The target is a bacterial DUF503 domain-containing protein: MIIGLRTVELFIPHAQSLKEKRQVLRRIKDRVKSKLNVSYSEIDHQDKWQRSCLGFVTIANRRVDIDRRLDSIIRIIEADDRVVVVEMEQEYL

The starting nanobody, numbered sequentially rather than by an antibody scheme: EVQLVESGGGVVQPGGSLRLSCVASRISIEDLRMAWYRQTPGNQRDWLATIKSSGGTYYADSVKGRFTVSRDNAKNTVYLQMNSLRPEDTALYYCRDFRNMYWGQGTLVTVSS

Structure prediction before any mutation:
């Protein structure tokens, strides 16, 4: 059993309020939830309009399944023109 | 194994220009998001610019209007054109994709009169 954690630092260049940021993040979270078996939360920058850090966690038996699943998250995020991935980290627990 | 190799750094006077290159091997960059970062001693790496596989470009406020990210898929290379350089742009510059969790050695840019 392996636990994978992906943290993703985001820039939201056109958000003009916390409400606008949250609408963008909700769309990403809903799309990830619909396609992947992962748990997620905003873990930093909750008070900033144009920044966010999202944490994604998943569990599998093989590291390759963790890697494939967590890589799919980045592809979903990068497909949305309203956000930019500026940093990411990955850990196994 | 995927490798990203940065080059093109050097010493330049304030107001000058440099063009950095990032050559990828063993993977095509055509379908990848590619980004540039910089780091000064004692500080975290700062994101500077991103070019998405769709061609969309995005910049940090500190470099917008002065830096331009581009790609040449035929050469499997990403570029960072840096104009109007300032002393605070002195740093070690890195490129990265989201699949490569390792940082290369980077290329040093020194802006000094």
């Amino acid at each position: 059993m392996i636990i994978g954690l992906r943290t993703v630092e985001l820039f939201i260049p056109h958000a003009q309020s916390l409400k606008e940021k949250r609408q963008v993040l909700r769309r990403i979270k809903d799309r990830v939830k619909s396609k992947l078996n992962v748990s997620y939360s905003e873990i930093d920058h909750q008070d900033k309009w144009q920044r966010s850090c999202l944490g994604f966690v998943t569990i599998a038996n093989r590291r390759v399944d963790i890697d494939r699943r967590l890589d799919s998250i980045i592809r979903i995020i990068e497909a949305d023109d309203r956000v930019v991935v500026v940093e990411m980290e990955q850990e196994y627990l | 194994e995927v490798q990203l190799v940065e080059s093109g750094g050097g010493v330049v006077q304030p107001g000058g220009s440099l063009r950095l290159s990032c050559v990828a091997s063993r993977i095509s960059i055509e379908d990848l998001r590619m980004a540039w970062y910089r780091q000064t001693p004692g500080n975290q790496r700062d994101w500077l610019a991103t070019i998405k596989s769709s061609g969309g470009t995005y910049y940090a406020d500190s470099v917008k209007g002065r830096f331009t990210v581009s790609r040449d898929n035929a050469k499997n290379t990403v570029y960072l054109q840096m104009n109007s350089l300032r002393p605070e742009d002195t740093a070690l510059y890195y490129c990265r994709d989201f699949r490569n969790m390792y940082w290369g050695q980077g290329t040093l840019v020194t802006v000094s009169s």

All structures and binding outcomes here are computed, not measured.

The first candidate introduces Arg33Gln, Lys52Leu and Tyr58Phe into the binder, and predicted affinity is about the same. Leu52 rests against target Asp81, giving up the lysine's hydrogen bonds to the target backbone at Glu78, Asp80 and Val83. Gln33 loses the salt bridge to target Glu78, but binder Arg99 picks one up, and Phe58 trades a hydrogen bond for contact with target Pro13. Gains and losses may cancel, and the starting design stays.

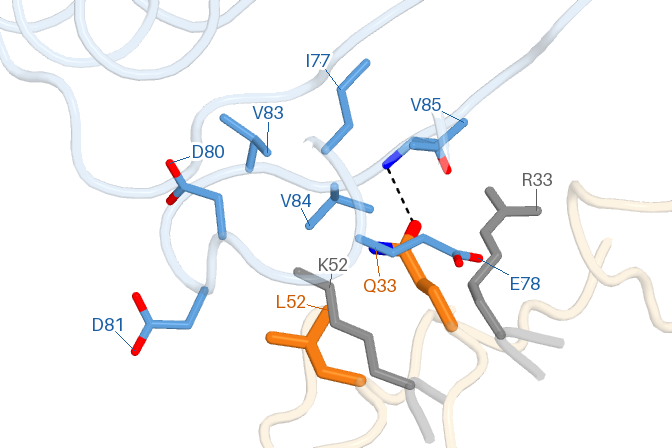
Arg33Gln and Lys52Leu near target Glu78, Asp81 and Val85, with old side chains gray, new ones orange and target residues blue. The close-ups each come from a single predicted structure, whose polar contacts are dashed; some don't hold up in repeat predictions, and the text doesn't count them.

Next come Tyr59His and Asp97Tyr, and the predicted consequence for complex formation is a large loss. Binder Tyr59 only grazes target Phe11, and binder Asp97 has no consistent partner, yet the candidate cannot be placed reliably on the target. The contacts don't explain this result.

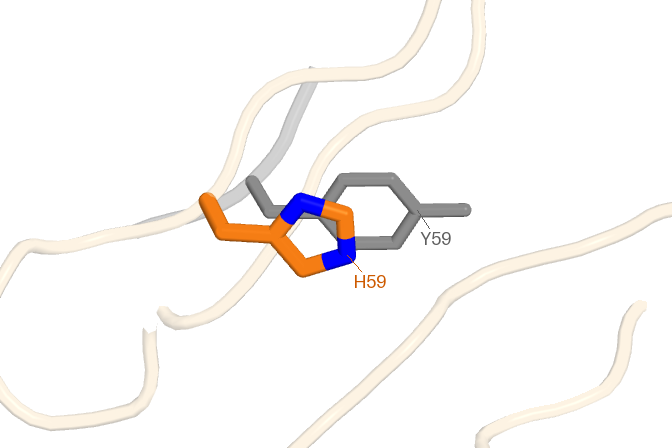
Tyr59His, with no target residue near enough to draw.

Swapped into the best design so far, Thr50Asp, Arg96Trp and Asp97Tyr severely impair predicted binding. No convincing complex emerges, so only the old contacts offer clues. Asp50 would put a charge against the target's hydrophobic Val84, and Trp96 cannot keep the salt bridge to target Glu87. Asp97Tyr, shared with the previous candidate, is also a suspect.

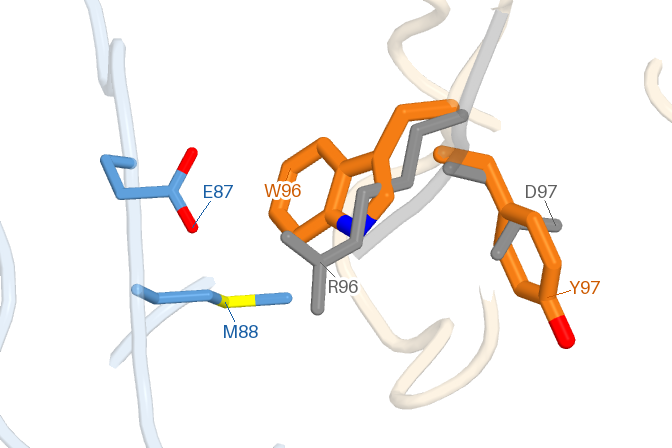
Arg96Trp and Asp97Tyr laid onto the earlier pose, beside target Glu87 and Met88.

For Arg33Lys, Lys52Met and Ser54Ala, the computed verdict is essentially no effect. The binder shifts, and Lys33 takes over the hydrogen bonds that Lys52 made to the target backbone, while Met52 lies against target Asp81 and Val84. Binder Arg96 loses its salt bridge. The swaps aren't kept, but the handover suggests that this stretch of backbone suits a lysine's ammonium group, a good donor to carbonyl oxygens.

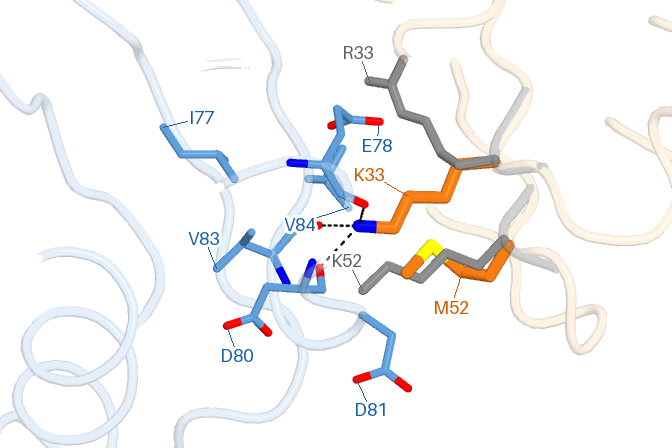
Arg33Lys and Lys52Met near target Glu78, Asp80 and Val83, with the old binder laid onto the new pose.

Lys52Trp, Tyr58Lys and Tyr59Leu render the nanobody a much weaker predicted binder, with no dependable bound arrangement. Tryptophan is unlikely to reproduce the hydrogen bonds of binder Lys52, and Lys58 replaces a ring lying on target Val84 with a flexible, charged chain. Any of the three swaps could contribute.

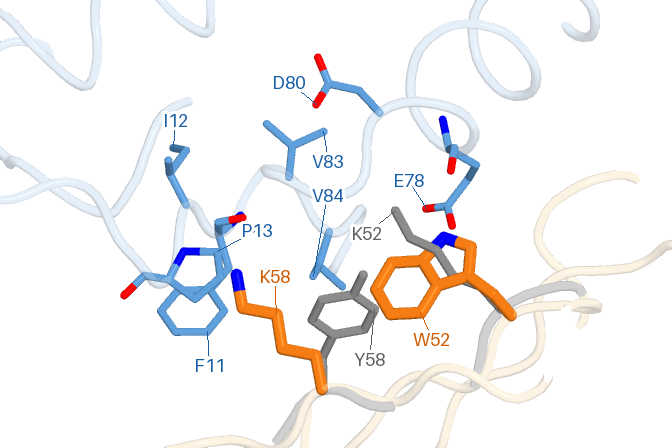
Tyr58Lys and Lys52Trp laid onto the earlier pose, near target Pro13, Glu78, Asp80 and Val84.

With Arg33Gln, Tyr58Phe and Met101Asn, predicted binding goes up, and this becomes the best design so far. Gln33 keeps the hydrogen bond to the backbone of target Val85, while binder Arg99 takes over the salt bridge to target Glu78. Phe58 meets target Pro13, Asn101 settles against target Met88, and binder Ser54 gains a hydrogen bond to target Asp81. The first candidate shares two of these swaps, so the difference lies in keeping Lys52, adding Asn101, or both.

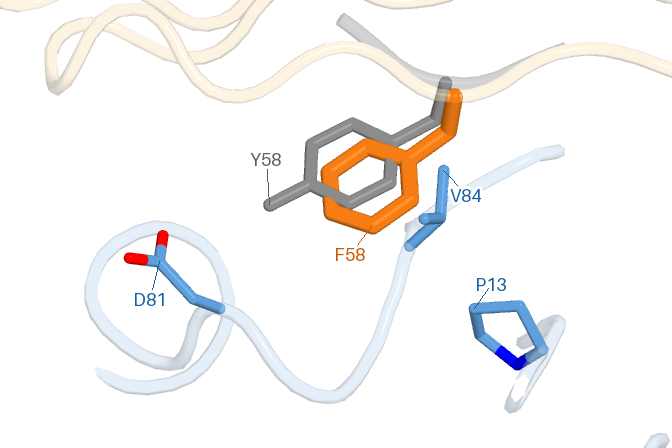
Tyr58Phe with target Pro13, Asp81 and Val84.

Introducing Asp31Glu, Thr50Val and Phe98Tyr lowers predicted affinity. Binder position 31 still has no stable contact, and Val50 touches target Val84 as threonine did. Tyr98 adds hydrogen bonds to the target backbone at Val85 and Val86 but loses contact with target Glu87, and binder Asn101 comes off target Met88. New hydrogen bonds don't always pay, since polar groups must shed water to form them.

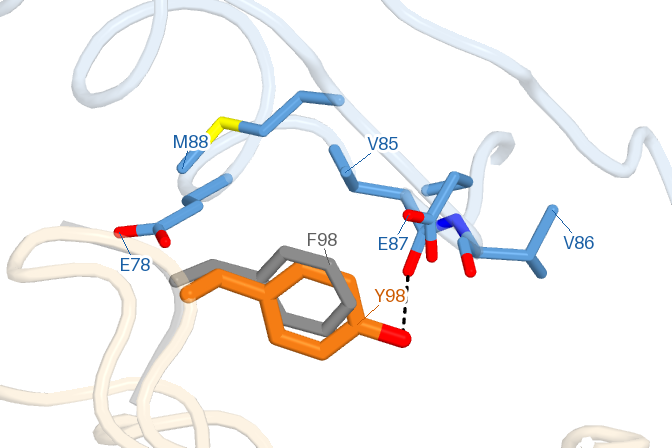
Phe98Tyr beside target Val85, Val86, Glu87 and Met88.

Pairing Leu32Asn with Lys52Leu brings a loss in predicted binding. Asn32 merely brushes target Glu78, while Leu52 again exchanges the backbone hydrogen bonds for contact with target Asp81. With no other lysine stepping in, that exchange is the likelier cause, although it isn't tested alone.

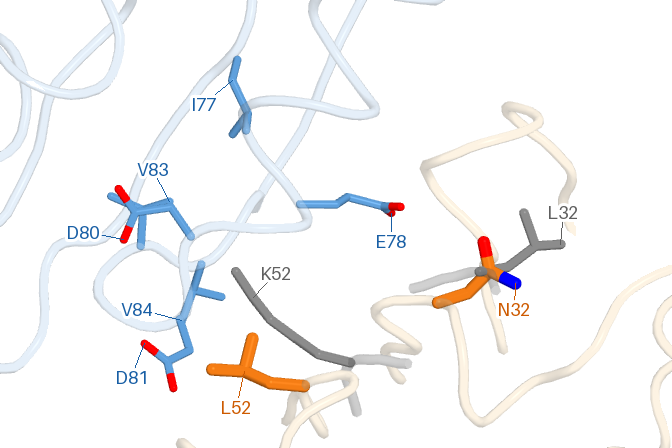
Lys52Leu and Leu32Asn near target Glu78, Asp80, Asp81 and Val83.

Added to the best design so far, Gly56Ser and Phe98Met greatly boost predicted binding, and both are carried forward. Ser56 hydrogen-bonds to target Asp81, where glycine offered no lasting contact. Met98 concentrates on target Val85, whereas phenylalanine spread along the strand from Val85 to Met88. The new bond may help, or flexible methionine may fit the strand more comfortably, but the two effects can't be separated.

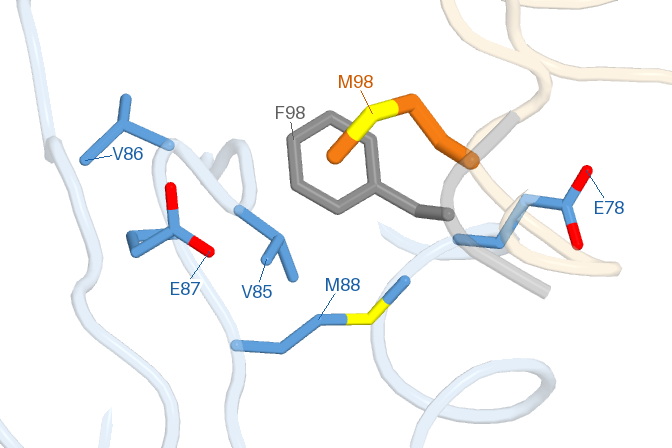
Phe98Met with target Glu78 and the strand from Val85 to Met88.

Ser54Ala, Arg96Glu and Asn101Asp are predicted to be strongly unfavorable, leaving no trustworthy model of the complex. Charge is a plausible reason. Glu96 puts an acid where arginine paired with target Glu87, and Asp101 adds another beside target Met88. Binder Ser54 is by now only in marginal contact with target Asp81, so its replacement seems less important.

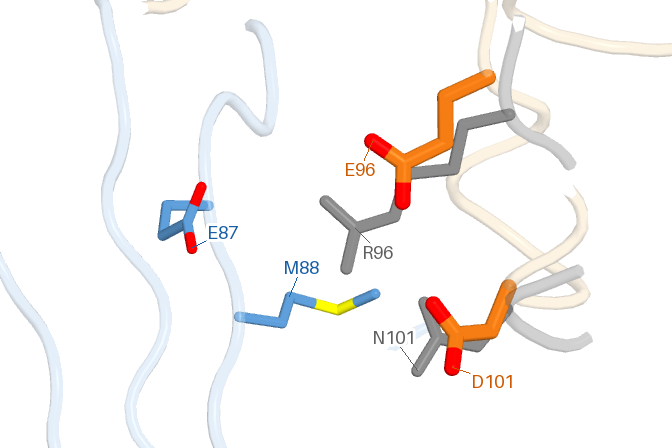
Arg96Glu and Asn101Asp with target Glu87 and Met88.

Glu30Ser, Gln33Arg and Ser56Gly make the binder far less potent in the prediction. Arg33 regains its salt bridge to target Glu78, but binder Arg99 loses its own, as though the arginines compete. Gly56 gives up the hydrogen bond to target Asp81, and binder Asn101 leaves target Met88. Position 30 has no regular partner either way, which points toward the two reversions.

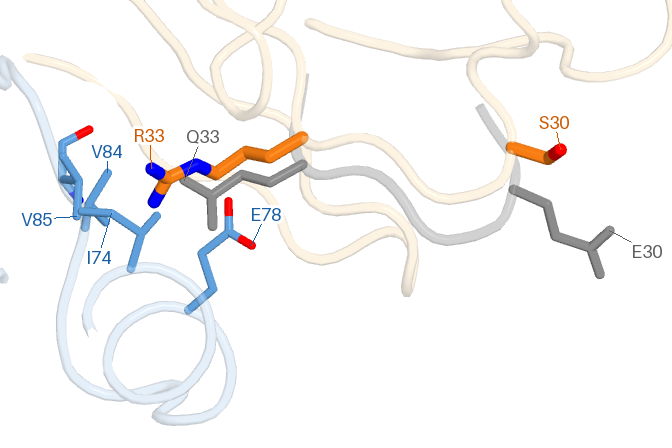
Gln33Arg and Glu30Ser, with target Ile74, Glu78, Val84 and Val85.

With Ser56Ile and Arg99Gln, expected binding rises, giving a new best design so far. Ile56 leans on target Asp81 instead of hydrogen-bonding to it. Gln99 gives up the salt bridge to target Glu78, but bonds to the backbone of target Asp71 and lies against Ile74 and Arg75 on the same helix. It also removes a positive charge beside that arginine. Relief of repulsion may help, though either swap could carry the gain.

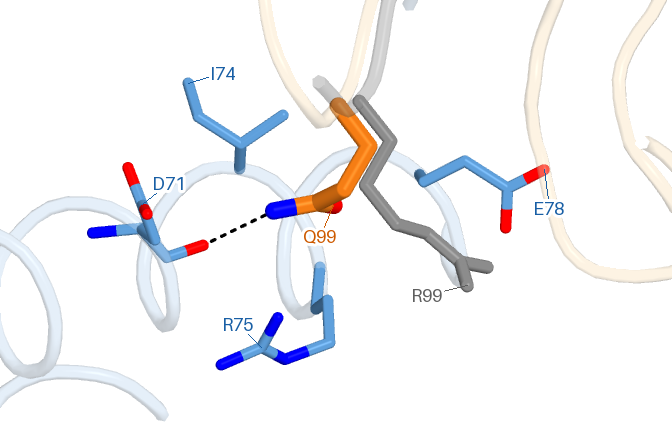
Arg99Gln with target Asp71, Ile74, Arg75 and Glu78.

Introduced together, Ser54Gly, Ile56Val and Phe58Val reduce modelled affinity. Val56 still reaches target Asp81. Val58 keeps target Pro13 and Val84 and adds Phe11, but loses the ring's contacts with target Arg82 and Val83. Binder Lys52 also drops a hydrogen bond to the backbone of target Ile77. The smaller side chains probably fill this patch less well, and glycine may loosen the loop.

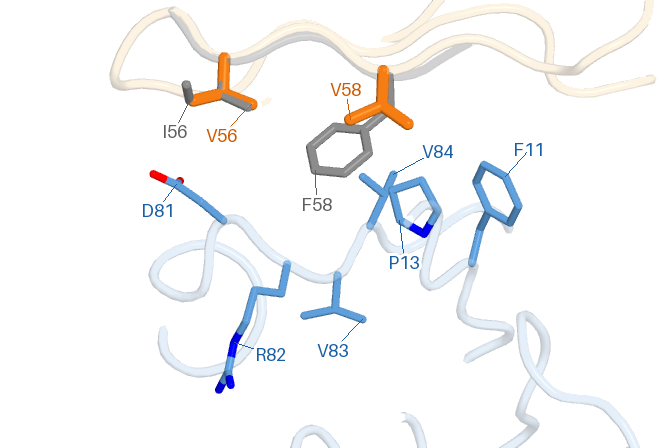
Phe58Val and Ile56Val near target Phe11, Pro13 and Asp81 through Val84.

For Lys52Phe with Gln99Gly, the computed consequence is a steep loss of binding, and the binder finds no well-defined placement. A phenyl ring cannot donate the hydrogen bonds that Lys52 makes to the target backbone, and glycine has no side chain to lay against target Ile74 and Arg75. Two anchors presumably go at once.

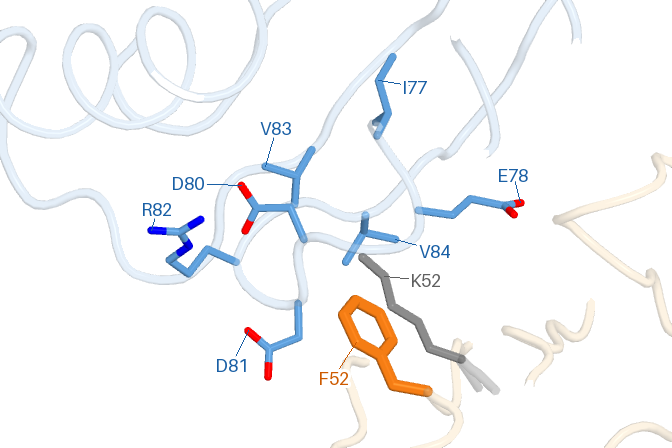
Lys52Phe with target Ile77, Glu78, Asp80 and Val83.

Put into the best design so far, Phe58Leu and Tyr59Glu sharply weaken predicted binding. Leu58 holds on to target Pro13 but loses Arg82, Val83 and Val84, while Glu59 skims target Phe11 just as tyrosine did. Losing the ring's broad face is the visible explanation, although position 59 could matter through the binder's own structure.

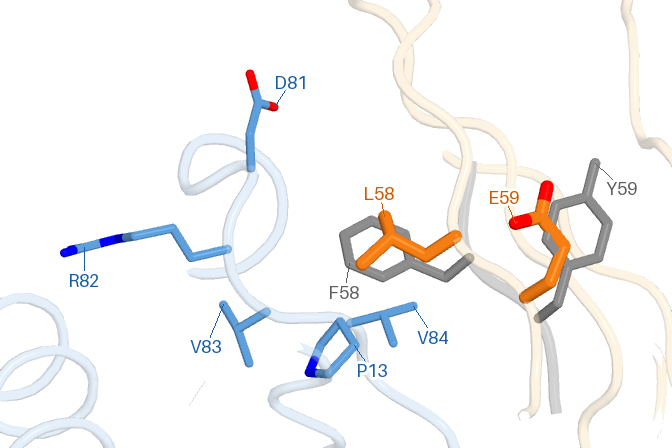
Phe58Leu and Tyr59Glu, with target Pro13, Arg82, Val83 and Val84.

Arg96Ser with Asn101Leu comes out as highly unfavorable for predicted binding. Leu101 still touches target Met88, but Ser96 loses both that contact and the salt bridge to target Glu87. Binder Met98 gains contact with Glu87, while binder Lys52 and Ser53 lose some of their hold on target Ile77 and Glu78. Serine is short and uncharged, so the missing arginine is the likelier cause.

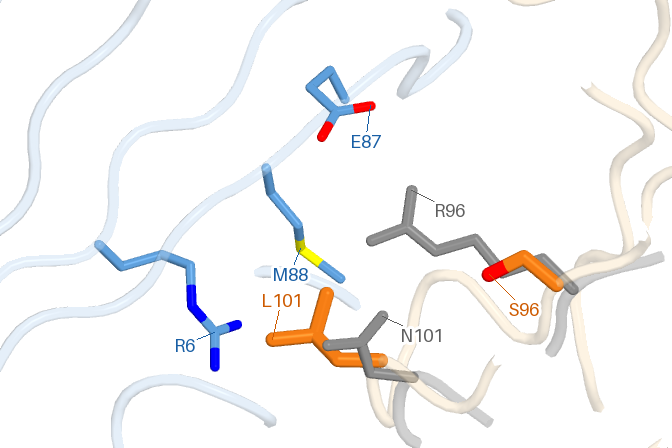
Asn101Leu and Arg96Ser with target Arg6, Glu87 and Met88.

Phe58Leu and Tyr59Ser leave the nanobody much less potent by prediction. Again Leu58 reaches only target Pro13, and Ser59 hardly meets target Phe11. A similar result with serine or glutamate at 59 argues against the added charge as the sole cause. Both candidates remove both aromatic rings, however, so neither position is cleared.

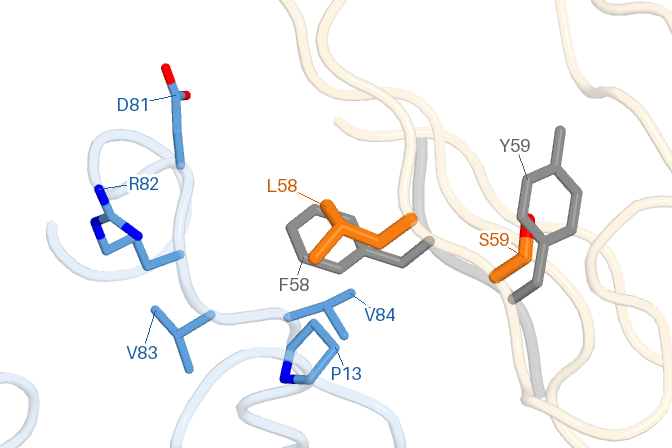
Phe58Leu and Tyr59Ser, with target Pro13 and Asp81 through Val84.

The overall best is the candidate that adds Ser56Ile and Arg99Gln. Relative to the start it carries Arg33Gln, Gly56Ile, Tyr58Phe, Phe98Met, Arg99Gln and Met101Asn, and it is predicted to bind far better, with a confidently modelled interface.

Its sequence is: EVQLVESGGGVVQPGGSLRLSCVASRISIEDLQMAWYRQTPGNQRDWLATIKSSGITFYADSVKGRFTVSRDNAKNTVYLQMNSLRPEDTALYYCRDMQNNYWGQGTLVTVSS

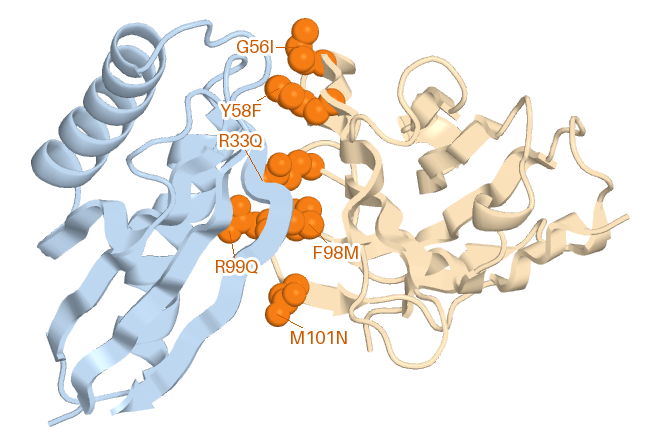
The final complex, with the target pale blue, the binder pale orange and side chains that differ from the start as orange spheres.

Against this target, the predictions favor two well-placed positive charges on the binder: Lys52, bonding to the target backbone at Ile77, Glu78, Asp80 and Val83, and Arg96, pairing with target Glu87. They also favor an aromatic ring at binder position 58, over target Pro13 and Val84. Binder Trp47 and Thr50 help cover that valine, and binder Tyr37 bonds to the backbone of target Val86, though positions 37 and 47 are never varied.

Around these, the favored side chains are neutral: Gln33 against target Glu78, Gln99 beside target Arg75, Ile56 (or earlier, serine) on target Asp81, Met98 on target Val85 and Asn101 on target Met88. They arrive in groups, so their individual worth is inferred.

The predictions argue against hydrophobic replacements for binder Lys52, removing Arg96, shrinking Phe58 and placing acids near target Glu87. Binder Tyr59 and Asp97 are also safer left alone: they make little contact, yet every candidate that changes either, always alongside other swaps, is predicted to bind far worse.